# Side-chain substitutions in a minibinder against a SnoaL-like enzyme

An exposed β-sheet poses a problem of both shape and polarity: a binder must cover its hydrophobic side chains while accommodating the charged and hydrogen-bonding groups among them. The sheet considered here belonged to a putative SnoaL-like aldol condensation-catalyzing enzyme from Eubacteriales, and a 71-residue minibinder approached it with helices 1 and 3.

Target sequence: MTNKEVVAAMYKEFFNDHDVNAALKYVREDYIQHNPGVTQGRAGLMEGFAKKFEVDPTFHLEIKMMIEDGDMIAVYLKNVDPEGNTKCRVVDIYRMEDGKLAEHWDVLQPC

Starting binder: QNPRDGIIATPEELHTHRLMLDIAKEAGVAGTPPYQKHKRLIDSGKATDRQLTDAFMDLFQSILDDDKARQ

Computed backbone of the complex, before any changes:
Amino acid sequence: MTNKEVVAAMYKEFFNDHDVNAALKYVREDYIQHNPGVTQGRAGLMEGFAKKFEVDPTFHLEIKMMIEDGDMIAVYLKNVDPEGNTKCRVVDIYRMEDGKLAEHWDVLQPC
Amino acid sequence: QNPRDGIIATPEELHTHRLMLDIAKEAGVAGTPPYQKHKRLIDSGKATDRQLTDAFMDLFQSILDDDKARQ
């Protein structure tokens, strides 16, 4: 899989199908998180989003654009409600390592 | 209102925005007004997180809009 394909699969399986175990396939165990609201490591990502999906079973992200620069991938996306209205504009940045997500930054703009 | 709307961006926030700007450059937009505006805000050392976030989202939206116009 290409790095872009790994990222796309992560959005489909983890973020949109609410399957936190998808991170075992696509995310490094030592995943570095720069969002202070999320616990470090792959385990921290899985635990945090398991709770988020339980609280909000309609959680959904629409990818608008993906830009790759070497081992870095920026994803421009919208967090949407069930009617498709934008709740938040987001850019996620990932550093890729050995075909897996290794490090994450984001910028969020609530609507 | 976001409590940080009037607060100058932290060094960590600035680093994230510079990283994003470098990636956006690969989309071929370094000469465009939205790119230059975002870069000026980063370099000023005086931008708030709100200013950076708004300019950044406008930059990425402009890249997306340009891609659609070329299709």

All structures were modeled, and every statement about binding is a prediction drawn from them, not a measurement. Each round compared a variant with the parent, the best design up to that point, which was kept unless stated otherwise.

## Round 1: H17N

Our calculations indicated that H17N strongly disfavored complex formation. His17, on helix 1, had rested against target Val107. The smaller amide may have covered this nonpolar neighbor less well than the ring did, but the variant could not be placed reliably on the target.

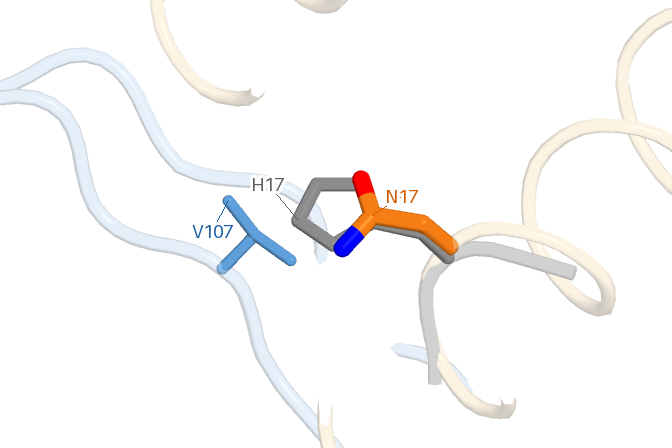
H17N overlaid on the parent's pose near target Val107, with the old side chain gray, the new one orange and target residues blue. Dashes in these pictures mark polar contacts in a single prediction; the discussion ignores those that don't recur across predictions.

## Round 2: I23N

I23N likely made a far poorer binder than the parent. Ile23, on helix 1, had lain among target Ile67, Asp69, Met72, Ala74 and Ile93. No dependable pose emerged, plausibly because burying an amide in such largely hydrophobic surroundings costs hydrogen bonds to water.

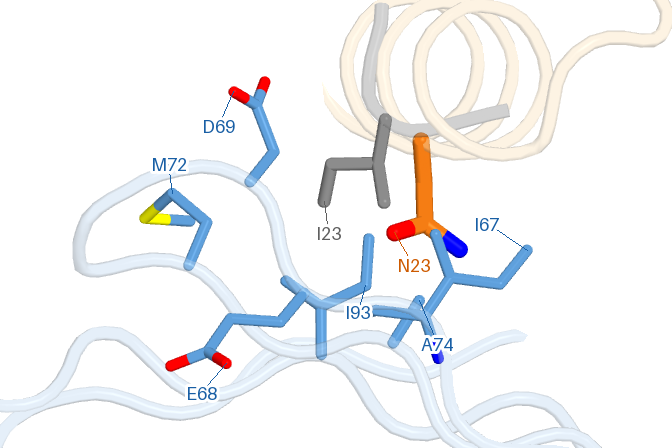
I23N overlaid on the parent's pose among target Ile67, Asp69, Met72, Ala74 and Ile93.

## Round 3: T16F, M57H and D67Y

Modeling suggested that, upon T16F, M57H and D67Y, the binder lost much of its affinity. Thr16 had met target Trp105, Asp67 had grazed target Met65, and Met57 had reached from helix 3 to target Tyr76, Arg89, Val90, Val91, Val107 and Gln109. Replacing that flexible methionine with a polar ring was a plausible cause, although the uncertain pose and simultaneous changes prevented attribution.

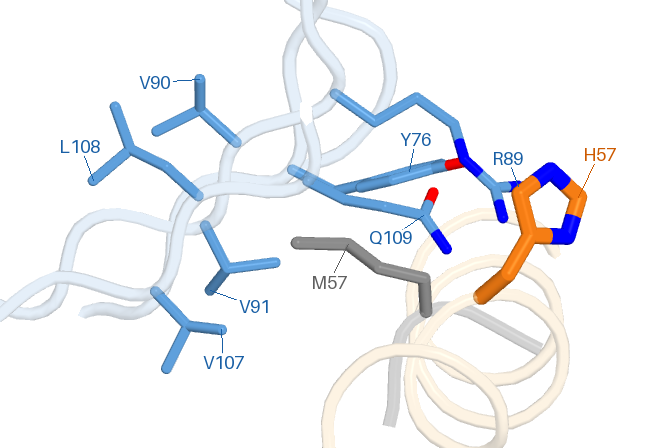
M57H overlaid on the parent's pose near target Tyr76, Arg89, Val91 and Val107.

## Round 4: L19W, M20L and F60S

The variant built with L19W, M20L and F60S was predicted to be much the weaker binder. Leu19 had touched target Trp105, while Met20 and Phe60 had converged on target Val91 from different helices. Serine presumably left the hydrophobic surface beneath Phe60 uncovered, but no trustworthy pose was obtained, and the other substitutions may have contributed.

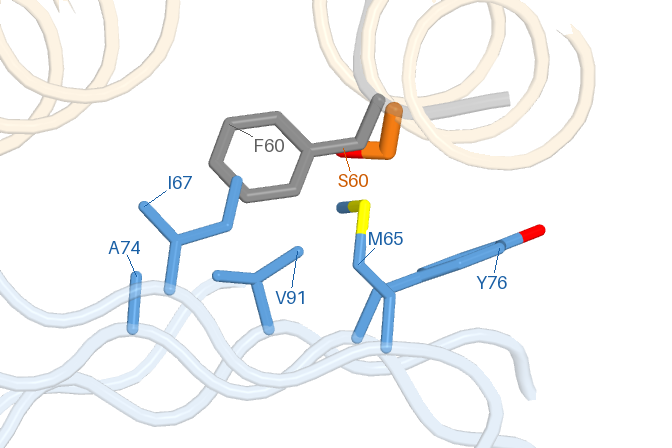
F60S with target Met65, Ile67, Ala74, Tyr76 and Val91.

## Round 5: D54P, Q61F and L64G

Applied together, D54P, Q61F and L64G were predicted to be highly detrimental to binding. Asp54 and Gln61 had hydrogen-bonded to target Gln109 and Tyr76, respectively, and Leu64 had covered target Lys64, Met65 and Tyr76. The variant's placement was unresolved. Besides removing those side chains, the substitutions put proline and glycine into helix 3, possibly destabilizing it.

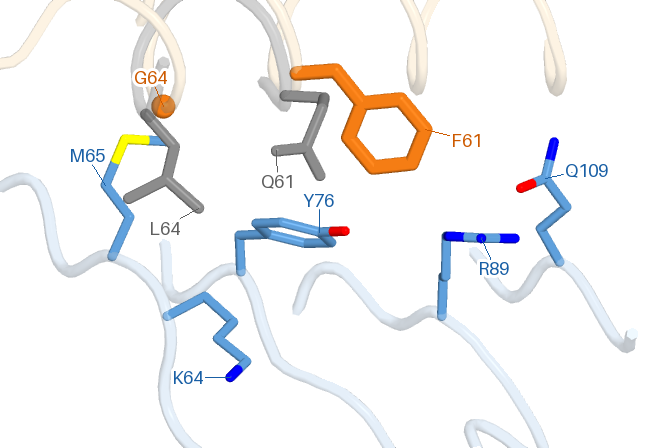
Q61F and L64G near target Lys64, Met65 and Tyr76.

## Round 6: F60M

Where F60M was made, predicted affinity climbed, and the variant became the parent. Met60 kept the ring's contacts with target Ile67, Tyr76 and Val91 but gave up Met65 and Ala74, while binder Met20 lost target Asp106. These losses did not explain the gain; perhaps a flexible nonpolar chain fitted the sheet with less strain.

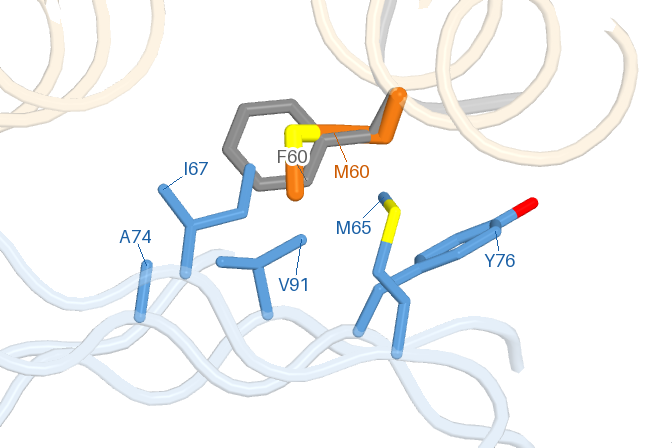
F60M with target Met65, Ile67, Ala74, Tyr76 and Val91.

## Round 7: L19I, E26R and Q61W

Our calculations indicated that L19I, E26R and Q61W together greatly disfavored association. Residue 19 shifted from target Trp105 to Met72 and Ile93, and Arg26 replaced a like-charge pairing with a salt bridge to target Asp69. Trp61 lay against target Lys64, Tyr76, Lys78 and Arg89 but lacked the hydrogen bond to Tyr76. Losses at positions 19 or 61 may have outweighed the new ion pair.

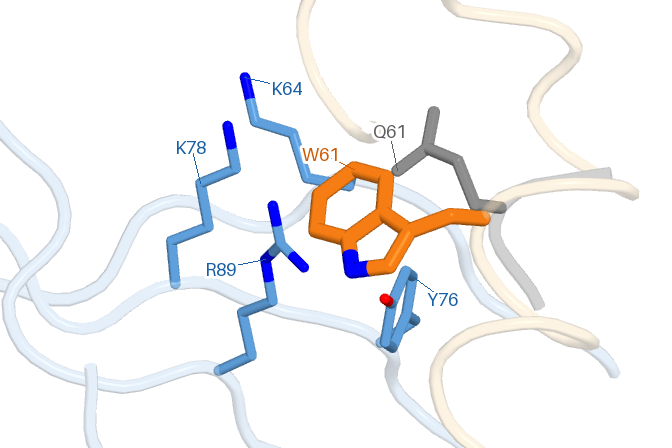
Q61W with target Lys64, Tyr76, Lys78 and Arg89.

## Round 8: T53W

With T53W, the binder was likely far poorer than the parent. On helix 3, tryptophan retained threonine's contacts with target Val107 and Gln109 and added Arg89, Val90, Val91 and Leu108. However, binder His17 and Met57 lost target Val107 and Val90, respectively, and binder Asp54 lost its hydrogen bond. Despite some gains elsewhere, the indole seemed to displace its neighbors.

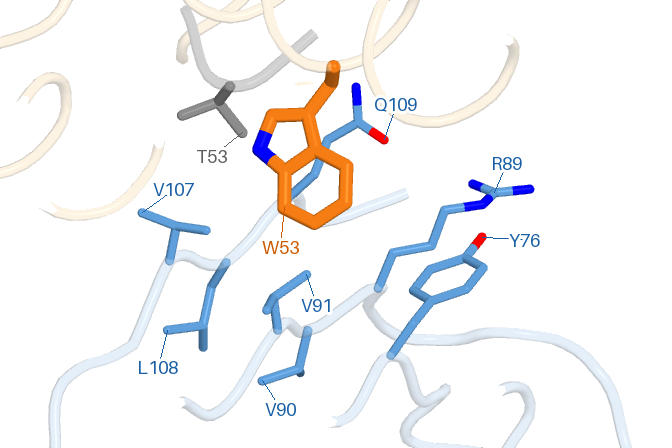
T53W with target Arg89, Val90, Val91, Val107, Leu108 and Gln109.

## Round 9: T16I, I23N and L64W

Modeling suggested a large loss of affinity upon T16I, I23N and L64W. Thr16 had adjoined target Trp105, and Leu64 target Lys64, Met65 and Tyr76, but the new contacts could not be assigned. The polar residue at position 23, already unfavorable alone, may have sufficed, leaving the other substitutions' effects unknown.

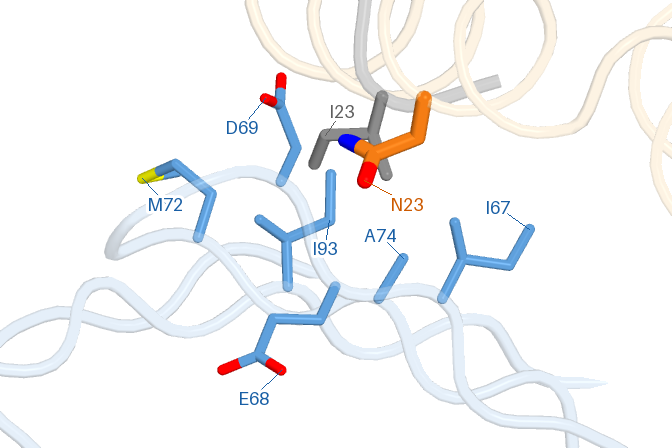
I23N overlaid on the parent's pose near target Ile67, Met72, Ala74 and Ile93.

## Round 10: M60T

Built from the parent, the M60T variant was computed to be by far the weaker binder. Met60 had spanned target Ile67, Tyr76 and Val91. Short, polar, β-branched threonine probably could not reach across that patch, and no convincing complex was found.

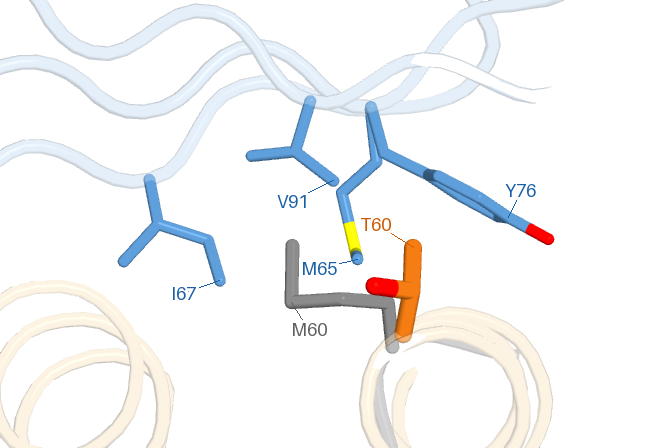
M60T overlaid on the parent's pose near target Met65, Ile67, Tyr76 and Val91.

## Round 11: M60W

Applied to the parent, M60W was predicted to be severely detrimental. Trp60 met target Tyr76 and Val91 but not Ile67. Binder Ile23 also parted from target Asp69 and Met72, and binder Thr53 from target Val107, suggesting that the bulky ring disturbed the seating of both helices.

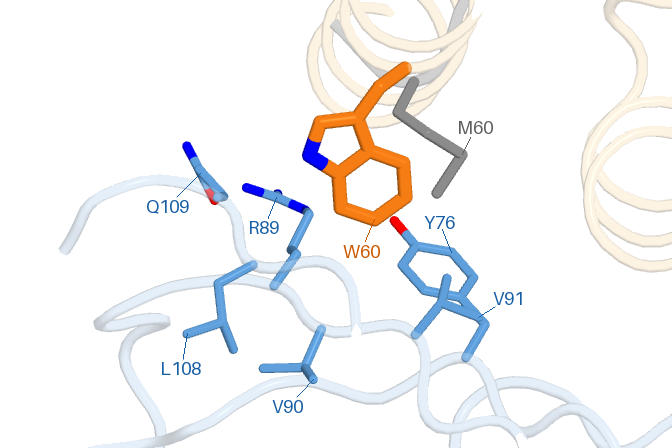
M60W, with the parent overlaid on the new pose, near target Tyr76, Arg89 and Val91.

## Round 12: I23Y, E26N and M60Y

Where I23Y, E26N and M60Y were made, modeled affinity fell sharply. Neither tyrosine kept its predecessor's contact with target Ile67, and Tyr23 also lost target Ala74, although Asn26 hydrogen-bonded to target Asp69. The rings may have fitted this hydrophobic patch poorly, but neither was tested alone.

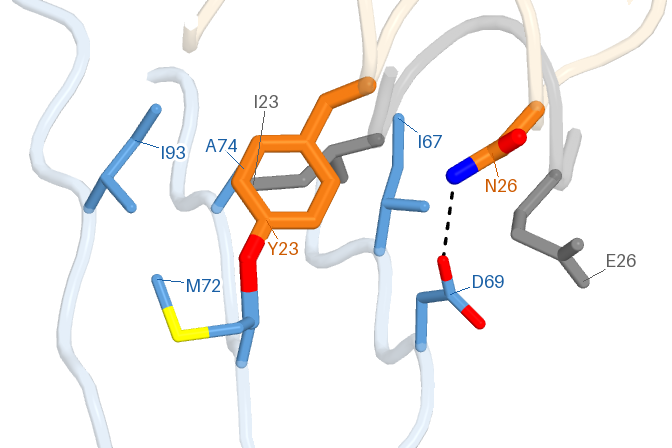
I23Y and E26N with target Ile67, Asp69, Met72, Ala74 and Ile93.

## Round 13: F56L

Our calculations indicated that F56L favored complex formation, and it was carried forward alongside F60M. In the parent, Phe56 on helix 3 had contacted target Val91, whereas Leu56 engaged both Val91 and Val107. The smaller aliphatic side chain apparently nested better between the valines.

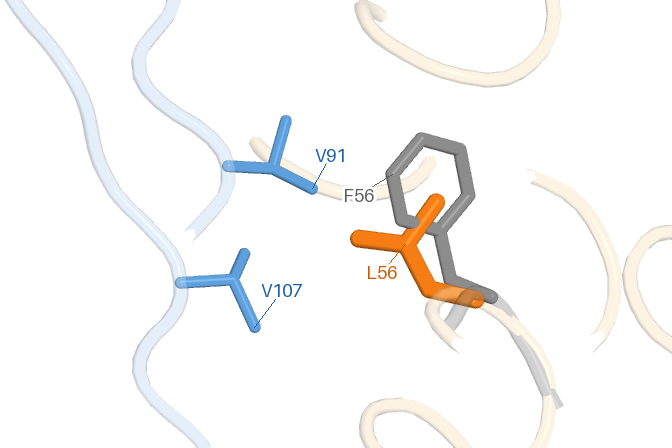
F56L with target Val91 and Val107.

## Round 14: L19D, E26V and I63W

L19D, E26V and I63W likely gave a much poorer binder than the parent. Val26 stayed against target Asp69, and residue 63 extended its reach from target Met65 to Ile67. However, Asp19 had no stable partner, and binder Thr16, Ile23 and Met60 lost target Trp105, Met72 and Met65, respectively. Either a carboxylate where leucine had covered Trp105 or crowding by Trp63 could have contributed.

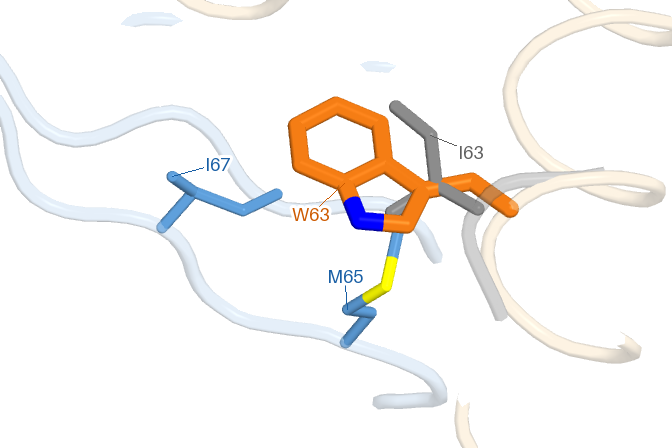
I63W with target Met65 and Ile67.

## Round 15: M20A, E26K and D67I

Modeling suggested that, upon M20A, E26K and D67I, the binder gained affinity, and all three entered the parent. Lys26 formed a salt bridge with target Asp69, where glutamate had presented a like charge. Binder Ile67 settled against target Met65, which aspartate had not steadily engaged. Ala20 only brushed target Ile93, relinquishing methionine's packing there and on target Ala74 and Val91. Charge pairing and added hydrophobic contact were plausible benefits, but whether alanine helped or was merely tolerated remained open.

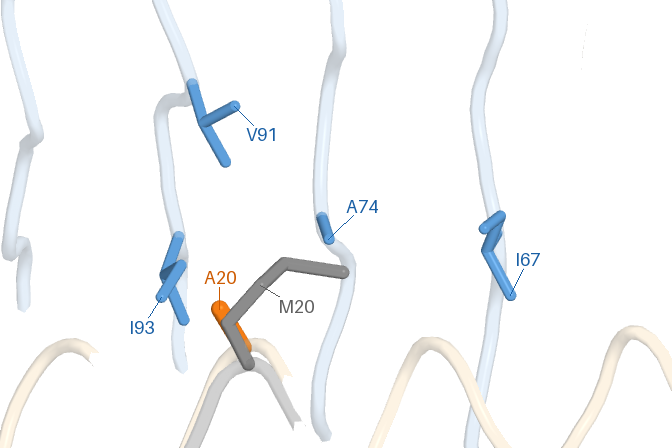
M20A with target Ile67, Ala74, Val91 and Ile93.

## Round 16: H15A, H17L and Q61E

The variant built with H15A, H17L and Q61E was predicted to be weaker than the parent. Ala15 lost a glancing contact with target Trp105, while Leu17 remained on target Val107. Glu61 preserved the hydrogen bond to target Tyr76 and added a salt bridge to target Lys78. Binder Ile67 left target Met65, but the contacts offered no clear explanation for the decline.

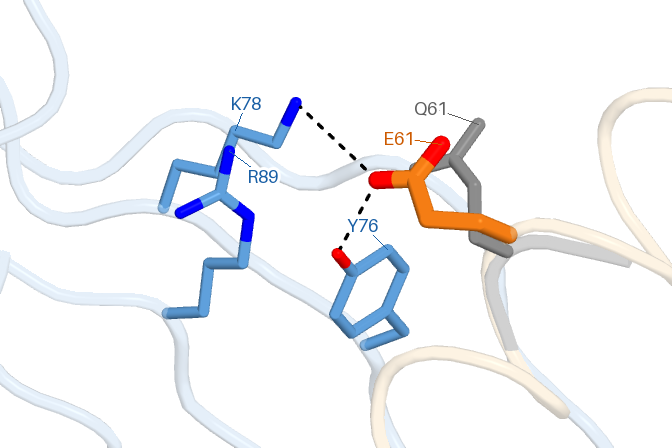
Q61E with target Tyr76, Lys78 and Arg89.

## Round 17: T16L

Applied to the parent, T16L was predicted to be roughly neutral for binding, and it was not retained. Leu16 kept threonine's contact with target Trp105 and also reached Val107, but the added nonpolar contact brought no evident advantage.

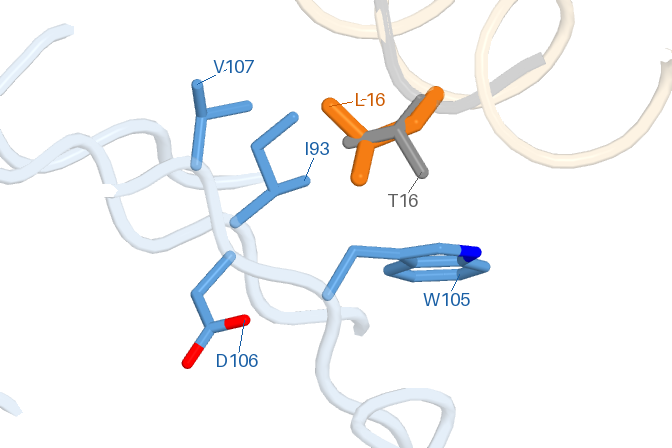
T16L with target Ile93, Trp105, Asp106 and Val107.

## The design with M20A, E26K, F56L, F60M and D67I

The best design, from round 15, combined these five substitutions and was predicted to bind far better than the start, with a confidently modeled interface.

Final binder: QNPRDGIIATPEELHTHRLALDIAKKAGVAGTPPYQKHKRLIDSGKATDRQLTDALMDLMQSILDDIKARQ

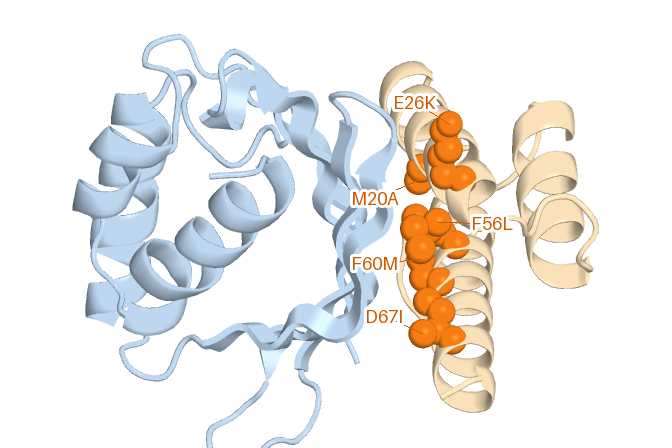
The final complex, with the target pale blue, the binder pale orange and side chains differing from the start as orange spheres.

The predictions favored a hydrophobic center of medium-sized, nonaromatic binder side chains: Ile23 against target Ile67, Met72 and Ala74; Leu56 against target Val91 and Val107; and Met57 and Met60 over target Tyr76 and Val91. Position 60 was best defined, since methionine outranked phenylalanine, threonine and tryptophan in single substitutions.

Around this center, the favored binder kept Thr16 and Leu19 on target Trp105, His17 and a compact Thr53 on target Val107, and hydrogen bonds from Asp54 and Gln61 to target Gln109 and Tyr76. It set a positive charge at position 26 opposite target Asp69 and aliphatic residues at 63, 64 and 67 over target Met65, although these preferences rested on combined substitutions.

The predictions argued against asparagine at binder positions 17 and 23, short polar residues at 60, and tryptophan at 53 or 60, with weaker evidence against proline or glycine in helix 3. Overall, they favored side chains that fitted the sheet without dislodging their neighbors over those that simply touched more of it.